The target is the pre-tape measure chaperone protein from Dolichocephalovirinae, possibly a single domain of it.

Target sequence: MSTVLDDLFATNTTAEEDGVWVDVTATLKLKVRAYSAKVVGDLRDKLTKPYQMLLRQNLKIPDEQNEDIALKVIAGGVLADWKGLTAKNQDGVEVDVPFTAETAYDYLKRLPKLANFIVGVATDSTFFKDEELREDGAKN

Starting minibinder sequence: MTIAEILREEYEKLGIDREEELEGLESDVSPEEVENFLRTLSRFSSPPLAIAFIDLFIELYEEAR

Predicted complex (target, then binder):
């Protein structure tokens, strides 16, 4: 029972859970999951578990630990993959940097605008809708 | 086109004055990178996300410097 209403407001659940590709530069692409994805929520719950007592009392996680959790949630959950990230080795040769959560964490800690942008994409539902329904040929 | 020229135009479209943040951003950007920047920027439905992408673009330029 999918209706016009579903088409207008629904997102692509597979895209939310697997991630969508965003072109950051002509060569660098990031695969970003929705912030609502199950893998993201599960990771956030796991990382916040040590602080349950504070949270139940409406107290805050200390700033340093809160930042660390946020970066780990992005690196290990929201960011699913990348393509086209390179770095120079000791010989000055550009080599591909493989995606890992640990490498992603290091980049996100150094590049706060990157982390902010990824969260922005992950919380914008329009990136997880069918592009034909959203962007082009159906909308002269 | 320089980075500053591209960003000044985009800030103007957003109704934002950030001329101070454009200082020193005078390197040329290849046509391929300009096309990618504008195409990607066009996907953003909200000014805060557009601004976040512009901020990232500047950050990556500074990292590559």
């Amino acid at each position: 029972m999918s209706t016009v209403l579903d088409d207008l407001f629904a997102t692509n659940t597979t895209a939310e859970e697997d991630g969508v590709w965003v072109d950051v530069t002509a060569t660098l692409k990031l695969k970003v999951r929705a912030y609502s994805a199950k893998v993201v929520g599960d990771l956030r719950d796991k990382l916040t578990k040590p602080y349950q007592m504070l949270l139940r009392q409406n107290l805050k996680i200390p700033d340093e630990q809160n930042e660390d959790i946020a970066l780990k949630v992005i690196a290990g959950g929201v960011l699913a993959d990348w393509k086209g990230l390179t770095a120079k080795n000791q010989d000055g040769v550009e080599v591909d940097v493989p995606f890992t959560a640990e490498t992603a964490y290091d980049y996100l800690k150094r590049l706060p605008k990157l982390a902010n942008f990824i969260v922005g994409v992950a919380t914008d539902s329009t990136f997880f809708k069918d592009e034909e329904l959203r962007e082009d040929g159906a909308k002269n | 086109m320089t980075i500053a020229e591209i960003l000044r135009e985009e800030y103007e479209k957003l109704g934002i004055d950030r001329e101070e943040e454009l200082e020193g951003l005078e390197s040329d950007v290849s046509p391929e990178e300009v096309e990618n920047f504008l195409r990607t920027l066009s996907r953003f439905s909200s000014p805060p996300l557009a601004i976040a992408f512009i901020d990232l673009f500047i950050e990556l330029y500074e990292e590559a410097r």

All structures and changes in binding described here come from computation, and none has been checked by experiment.

## Mutant 1: T40R+F53I

With T40R+F53I, predicted binding is much weaker than for the starting design, which serves as the reference. In that design, binder Thr40 (helix 2) hydrogen-bonds to the backbone of target Asp23, while binder Phe53 (helix 3) rests against target Val24 and Phe117. The mutant cannot be placed reliably on the target. Arginine may be too long, or isoleucine a poor substitute for the ring.

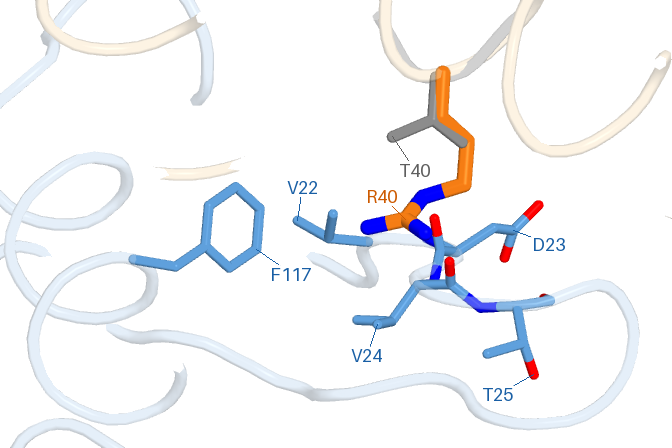
T40R overlaid on the reference pose near target Asp23 and Val24, with the old side chain gray, the new one orange and target residues blue. In every panel, a dashed line is a polar contact in that particular model; a bond that most other predictions lack is treated as absent in the text.

## Mutant 2: F53I+E59I

F53I+E59I is predicted to diminish binding sharply. Binder Glu59, in helix 3, normally lies against target Leu111 and Lys113 and hydrogen-bonds to the backbone of Lys113 and Leu114. An isoleucine side chain cannot make those bonds, and no trustworthy complex emerges. Since Phe53 is also replaced, the blame cannot be divided.

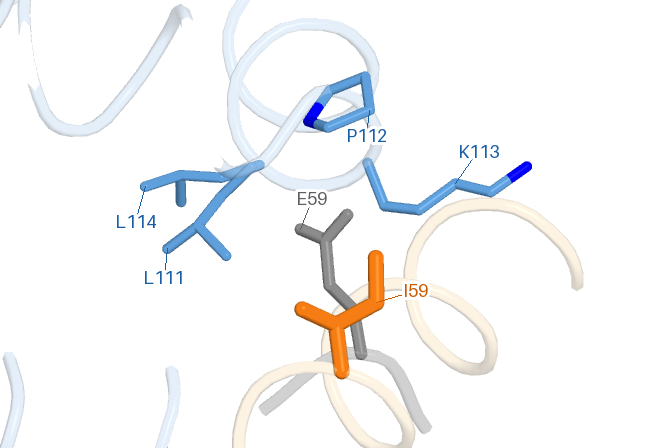
E59I overlaid on the reference pose, with target Leu111, Pro112, Lys113 and Leu114.

## Mutant 3: L56A+E63L

The predicted effect of L56A+E63L is strongly negative. In helix 3 of the reference, Leu56 covers target Val24, Lys113, Leu114 and Phe117, and Glu63 forms a salt bridge with target Arg110 while touching Leu111. The pair removes both nonpolar bulk and a charge, but the mutant's placement is too uncertain to show which matters.

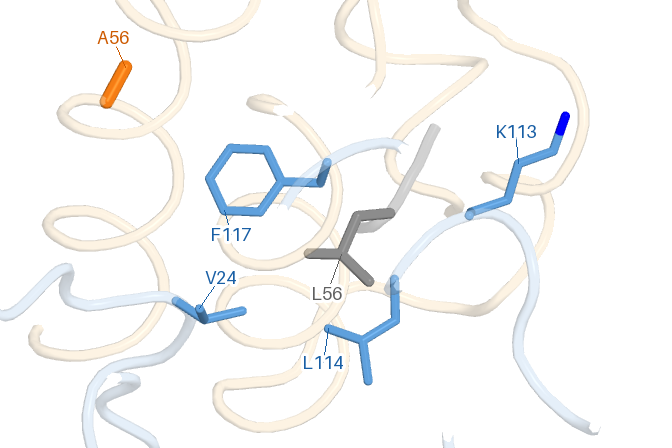
L56A superimposed on the reference pose, with target Val24, Leu114 and Phe117.

## Mutant 4: R39F+E59K

R39F+E59K is predicted to be very damaging. Binder Arg39, in helix 2, only grazes target Asp23, so the more obvious suspect is Glu59. Lysine there cannot accept backbone hydrogen bonds and would bring a positive charge toward target Lys113. This remains an inference, as the mutant has no dependable binding mode.

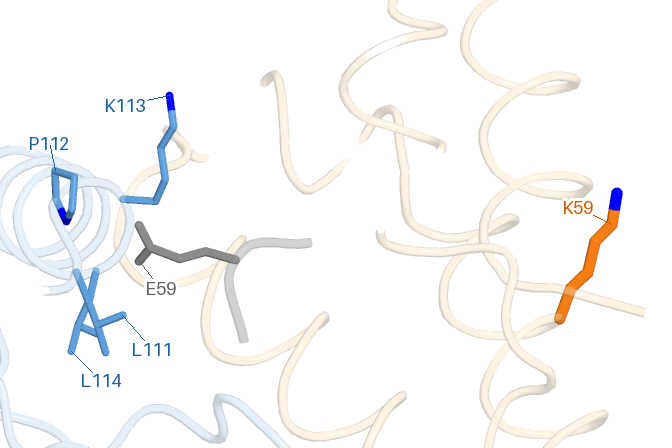
E59K laid onto the reference pose beside target Leu111 through Leu114.

## Mutant 5: E59K+E63R

Predicted binding is far weaker for E59K+E63R. Both acidic helix 3 residues turn basic where they face the target's Arg110 and Lys113. Charge repulsion is a reasonable explanation, although no convincing complex is available to inspect.

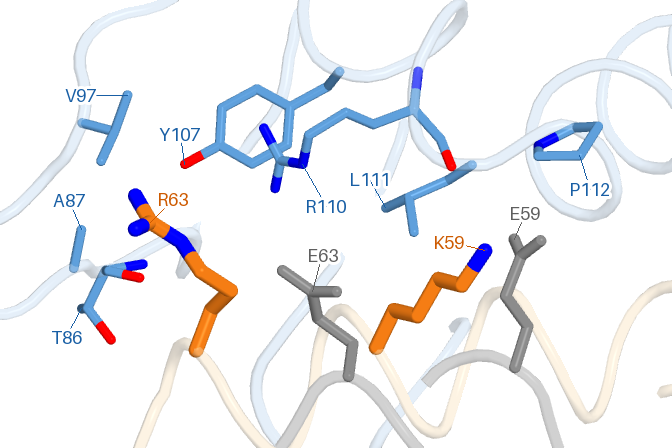
E59K and E63R overlaid on the reference pose, near target Tyr107, Arg110 and Leu111.

## Mutant 6: E33Y+N36F+T40H+L49I

E33Y+N36F+T40H+L49I is predicted to diminish binding greatly. In helix 2, Tyr33 loses the hold Glu33 had on target Ala26, including a backbone hydrogen bond. Phe36 lies along target residues 23 to 26 but gives up Asn36's bonds to the Val24 and Thr25 backbone. His40 still hydrogen-bonds to target Asp23.

In helix 3, Ile49 keeps target Gly120 and Phe127 but no longer reaches Phe117 or Asp124. Binder Ala52 picks up target Phe117, while the binder's Glu32, Arg43 and Phe53 each lose packing. The interface seems to loosen in several places at once.

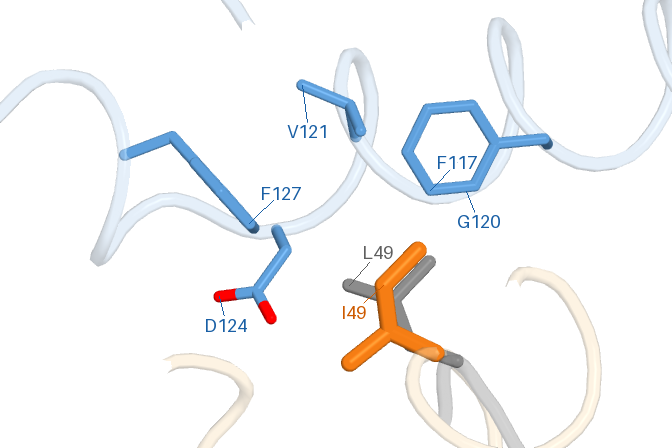
L49I with target Phe117, Gly120, Asp124 and Phe127.

## Mutant 7: T40Q+L56Y

For T40Q+L56Y the predicted effect is heavily negative, and the model cannot settle on a complex. Glutamine may be too long to reproduce Thr40's bond to the target's Asp23 backbone. Tyrosine would push a hydroxyl into the largely nonpolar patch of target Val24, Leu114 and Phe117. Either could be responsible.

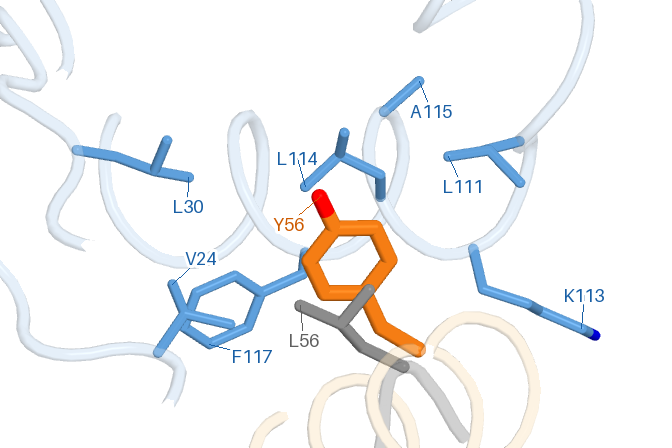
L56Y laid onto the reference pose among target Val24, Lys113, Leu114 and Phe117.

## Mutant 8: E32K+N36Y+R43I+D55N

E32K+N36Y+R43I+D55N is predicted to be severely damaging. In the reference, helix 2 uses Glu32 to touch target Ala26, Asn36 to bond to the Val24 and Thr25 backbone, and Arg43 to lean on Phe127. Asp55, in helix 3, sits against target Lys113. All of these pairings are altered and the resulting pose is unreliable, so no single cause stands out.

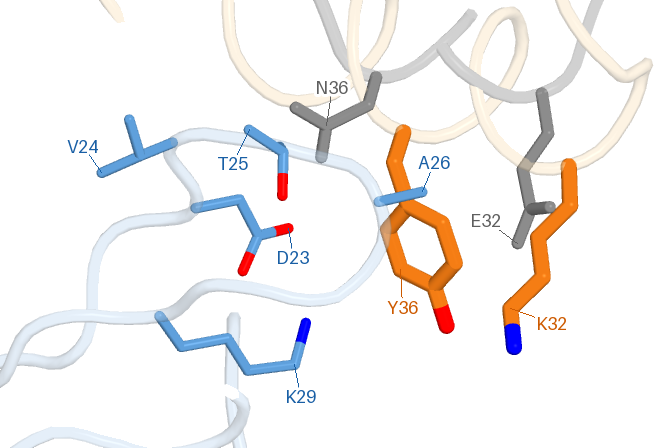
N36Y and E32K near target Asp23, Val24, Thr25 and Ala26.

## Mutant 9: S45K+L56A+L60V+E63A

S45K+L56A+L60V+E63A is predicted to boost binding, and it becomes the reference. Ser45, in the binder loop between helices 2 and 3, hardly reached the target, whereas Lys45 forms a salt bridge with target Asp130. Ala56 retains target Leu114 and Phe117. One helical turn along, Val60 nestles against target Val24, Leu28 and Leu114, where Leu60 made only glancing contact.

Ala63 gives up the salt bridge to target Arg110, and binder Asn36 and Thr40 trade their bonds to the target's Val24 and Asp23 backbone for packing on Asp23. The smaller side chains may let helix 3 seat differently, though no mutation can be credited alone. Comparison with mutant 3 shows that L56A can fare very differently depending on its partners.

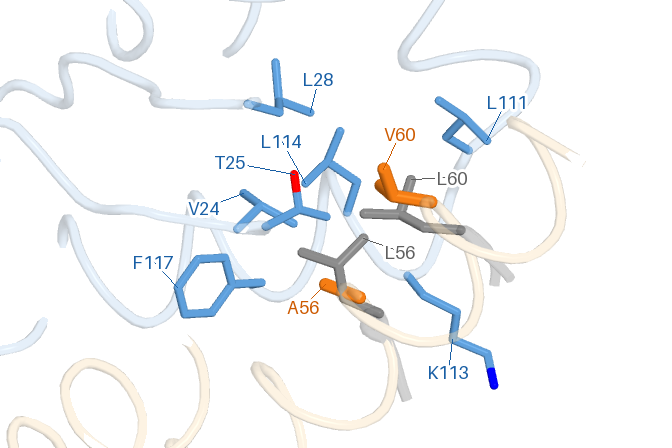
L56A and L60V with target Val24, Leu28, Leu114 and Phe117.

## Mutant 10: V29I+Y61I

Predicted binding is stronger with V29I+Y61I, so both mutations are carried into the reference. Binder position 29, in the loop before helix 2, stays clear of the target with either residue. Ile61, in helix 3, touches target Thr25, which Tyr61 did not do consistently. That small patch of packing may help, but an effect on the binder's own fold is also possible.

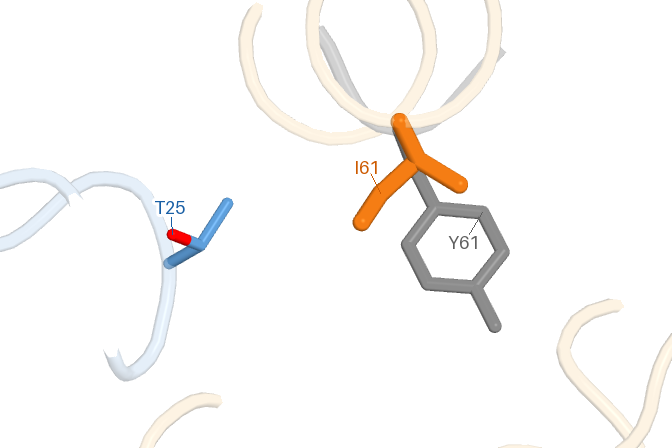
Y61I beside target Thr25.

## Mutant 11: E32D+N36F

The predicted effect of E32D+N36F is negative. The shorter Asp32 loses Glu32's faint contact with target Ala26. Phe36 spreads over target residues 23 to 26, more than Asn36 covered, and binder Val60 gains target Thr25. However, binder Glu33, Thr40 and Phe44 lose their packing on target Thr25, Asp23 and Val22, respectively. The ring may be wedging its neighbors away.

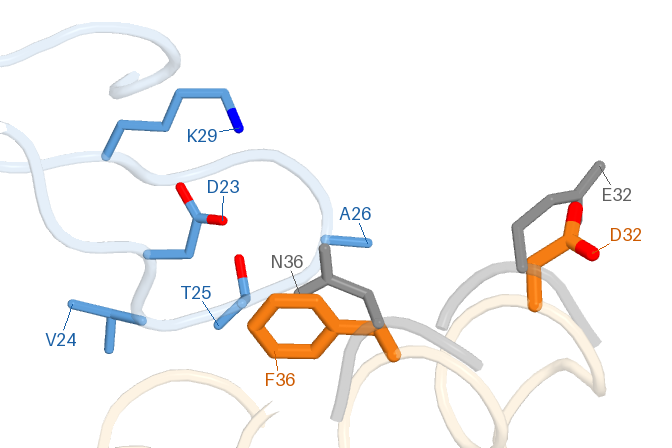
N36F and E32D along target Asp23 through Ala26.

## Mutant 12: E33Q+T40K+F44Y+A63W

E33Q+T40K+F44Y+A63W is predicted to diminish binding drastically, and no credible complex is found. In the reference, Glu33 holds target Thr25 and Ala26, Thr40 touches Asp23, and Ala63 just brushes Leu111. The binder's loop residue Phe44 sits among target Val22, Phe117 and Phe127, a greasy setting that may not suit a hydroxyl. Crowding from Lys40 or Trp63 is equally plausible.

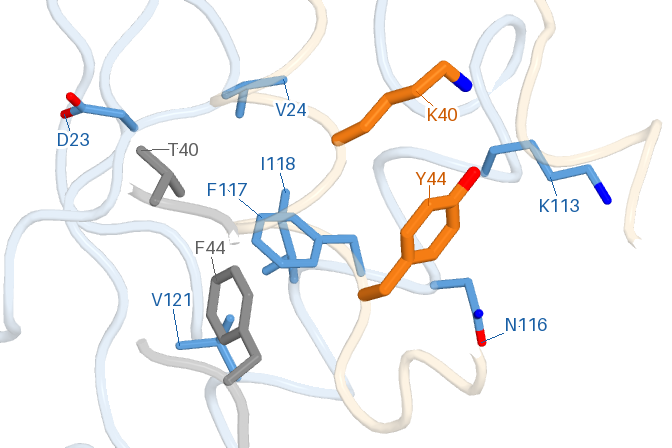
F44Y and T40K overlaid on the reference pose, with target Asp23, Phe117 and Val121.

## Mutant 13: E33W+F53I

With E33W+F53I, predicted binding is much weaker and the binder's position is uncertain. Tryptophan is unlikely to reproduce Glu33's hydrogen bond to the target's Ala26 backbone. Isoleucine again removes the ring that spans target Val24 and Phe117. F53I is common to this result and those of mutants 1 and 2, which is suggestive without isolating it.

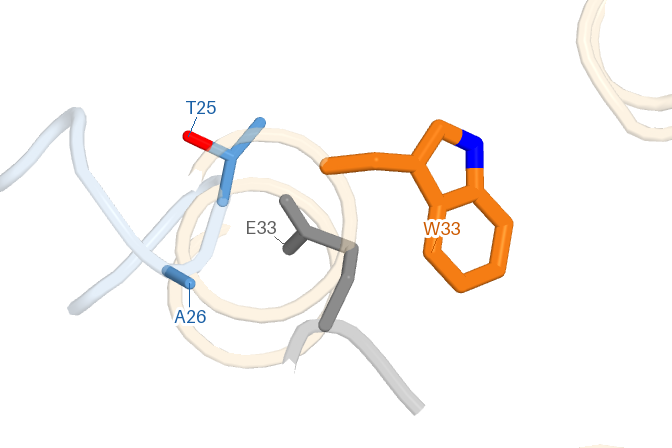
E33W superimposed on the reference pose next to target Thr25 and Ala26.

## Mutant 14: A56F+E59T

A56F+E59T is predicted to be tolerated, with binding about unchanged, and the reference stays. Phe56 adds target Val24 and Lys113 to the Leu114 and Phe117 contacts of Ala56. Thr59 loses Glu59's backbone hydrogen bonds and only skims target Leu111 and Lys113. Binder helix 2 gains some contact, while Phe44, Ala52 and Val60 lose some.

The extra packing may offset the lost bonds. Either way, Glu59 is replaceable in this setting, and position 56 can hold an aromatic ring.

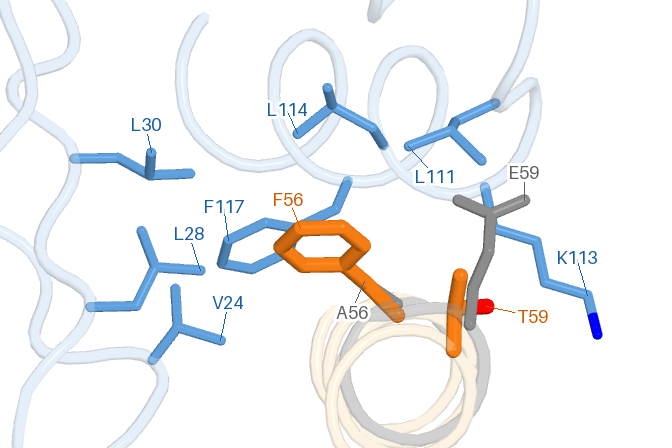
A56F and E59T with target Val24, Leu111, Lys113, Leu114 and Phe117.

## Mutant 15: L49F+I61D

L49F+I61D is predicted to be damaging. Phe49 keeps Leu49's contacts with target Phe117, Gly120, Val121 and Asp124 and adds Phe127. Yet binder Phe44 slips off target Val22, and binder Ala52 off Phe117, perhaps displaced by the ring. Asp61 also loses Ile61's contact with target Thr25, so either mutation could explain the decline.

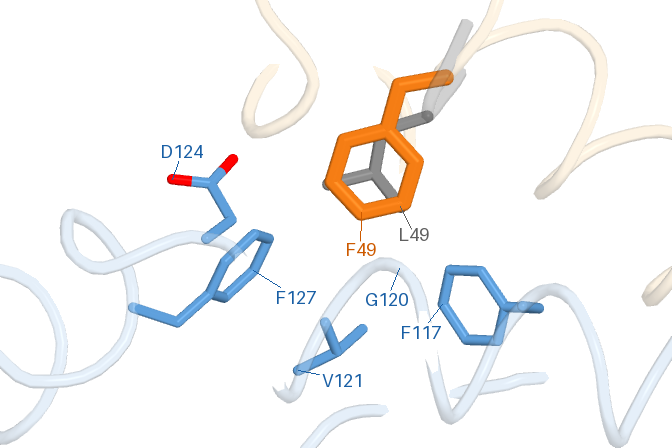
L49F against target Phe117, Gly120, Val121, Asp124 and Phe127.

## Mutant 16: E33K+F53L+E59R+I61L

The predicted effect of E33K+F53L+E59R+I61L is strongly negative, with no reliable pose. Both binder glutamates that bond to the target backbone become basic, and Arg59 would face target Lys113. Leu53 removes the ring beside target Val24 and Phe117, and Leu61 reshapes the side chain next to target Thr25. These possible costs cannot be separated.

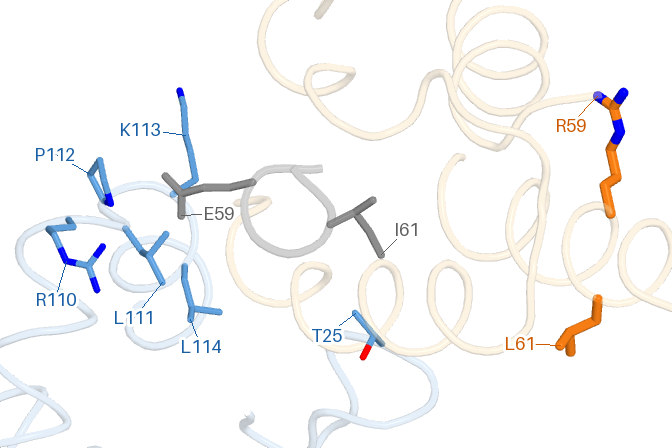
E59R and I61L overlaid on the reference pose, with target Thr25, Arg110 and Lys113.

## Mutant 17: P31E+E62K

P31E+E62K is predicted to be advantageous and becomes the reference. Neither position 31 (helix 2) nor position 62 (helix 3) has a lasting contact with the target, before or after. The contacts therefore do not explain the gain, which might come from helix stability or charge distribution.

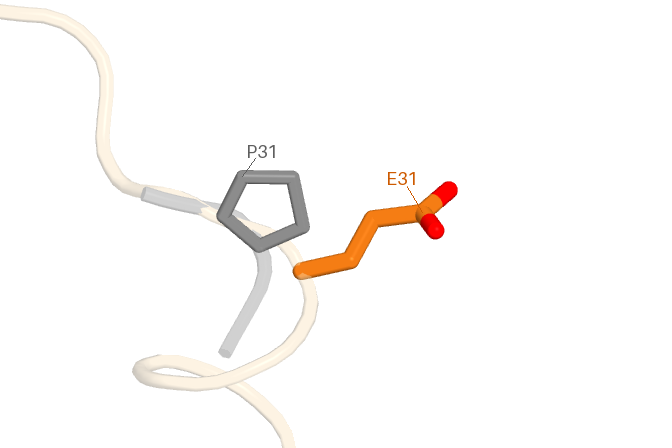
P31E, with no target residue near enough to be drawn.

## What the predictions favor

The best design is mutant 17, which carries V29I+P31E+S45K+L56A+L60V+Y61I+E62K+E63A. Its predicted binding is far stronger than the starting design's, and its interface is modelled with confidence.

Final sequence: MTIAEILREEYEKLGIDREEELEGLESDISEEEVENFLRTLSRFKSPPLAIAFIDAFIEVIKAAR

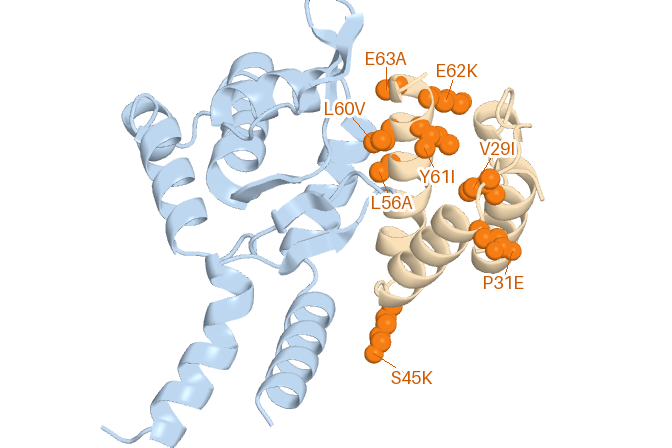
The final complex, with the target pale blue, the binder pale orange and side chains that differ from the start as orange spheres.

Every mutant combines mutations, so preferences at single positions remain inferences.

At the center, the predictions favor nonpolar side chains. Binder Phe44, Leu49, Ala52, Phe53 and Ala56 surround target Phe117, while Val60 meets target Val24, Leu28 and Leu114. Phenylalanine looks safest at 53, as every mutant replacing it has much weaker predicted binding, and leucine looks safest at 49. Position 56 accepts small or large nonpolar residues, depending on its neighbors.

Along target residues 23 to 26, the predictions favor polar side chains of modest size: binder Glu33, Asn36 and Thr40. Every mutant that changes one of them fares worse, including those with aromatic rings that touch more of the target. Target Thr25 also accepts nonpolar contact, supplied in the final model by binder Phe57.

At the edges, the favored charges complement the target's. Binder Lys45 and Arg43 pair with target Asp130 and Glu131, although Arg43 also lies close to the like-charged target Arg134. Binder Asp55 and Glu59 face target Lys113, with Glu59 bonding to the backbone there. The salt bridge from position 63 is dispensable, and alanine serves in its place.

The predictions argue against a positive charge at binder position 59, large side chains at 33, 36 or 40, and added bulk that gains contact at the expense of its neighbors.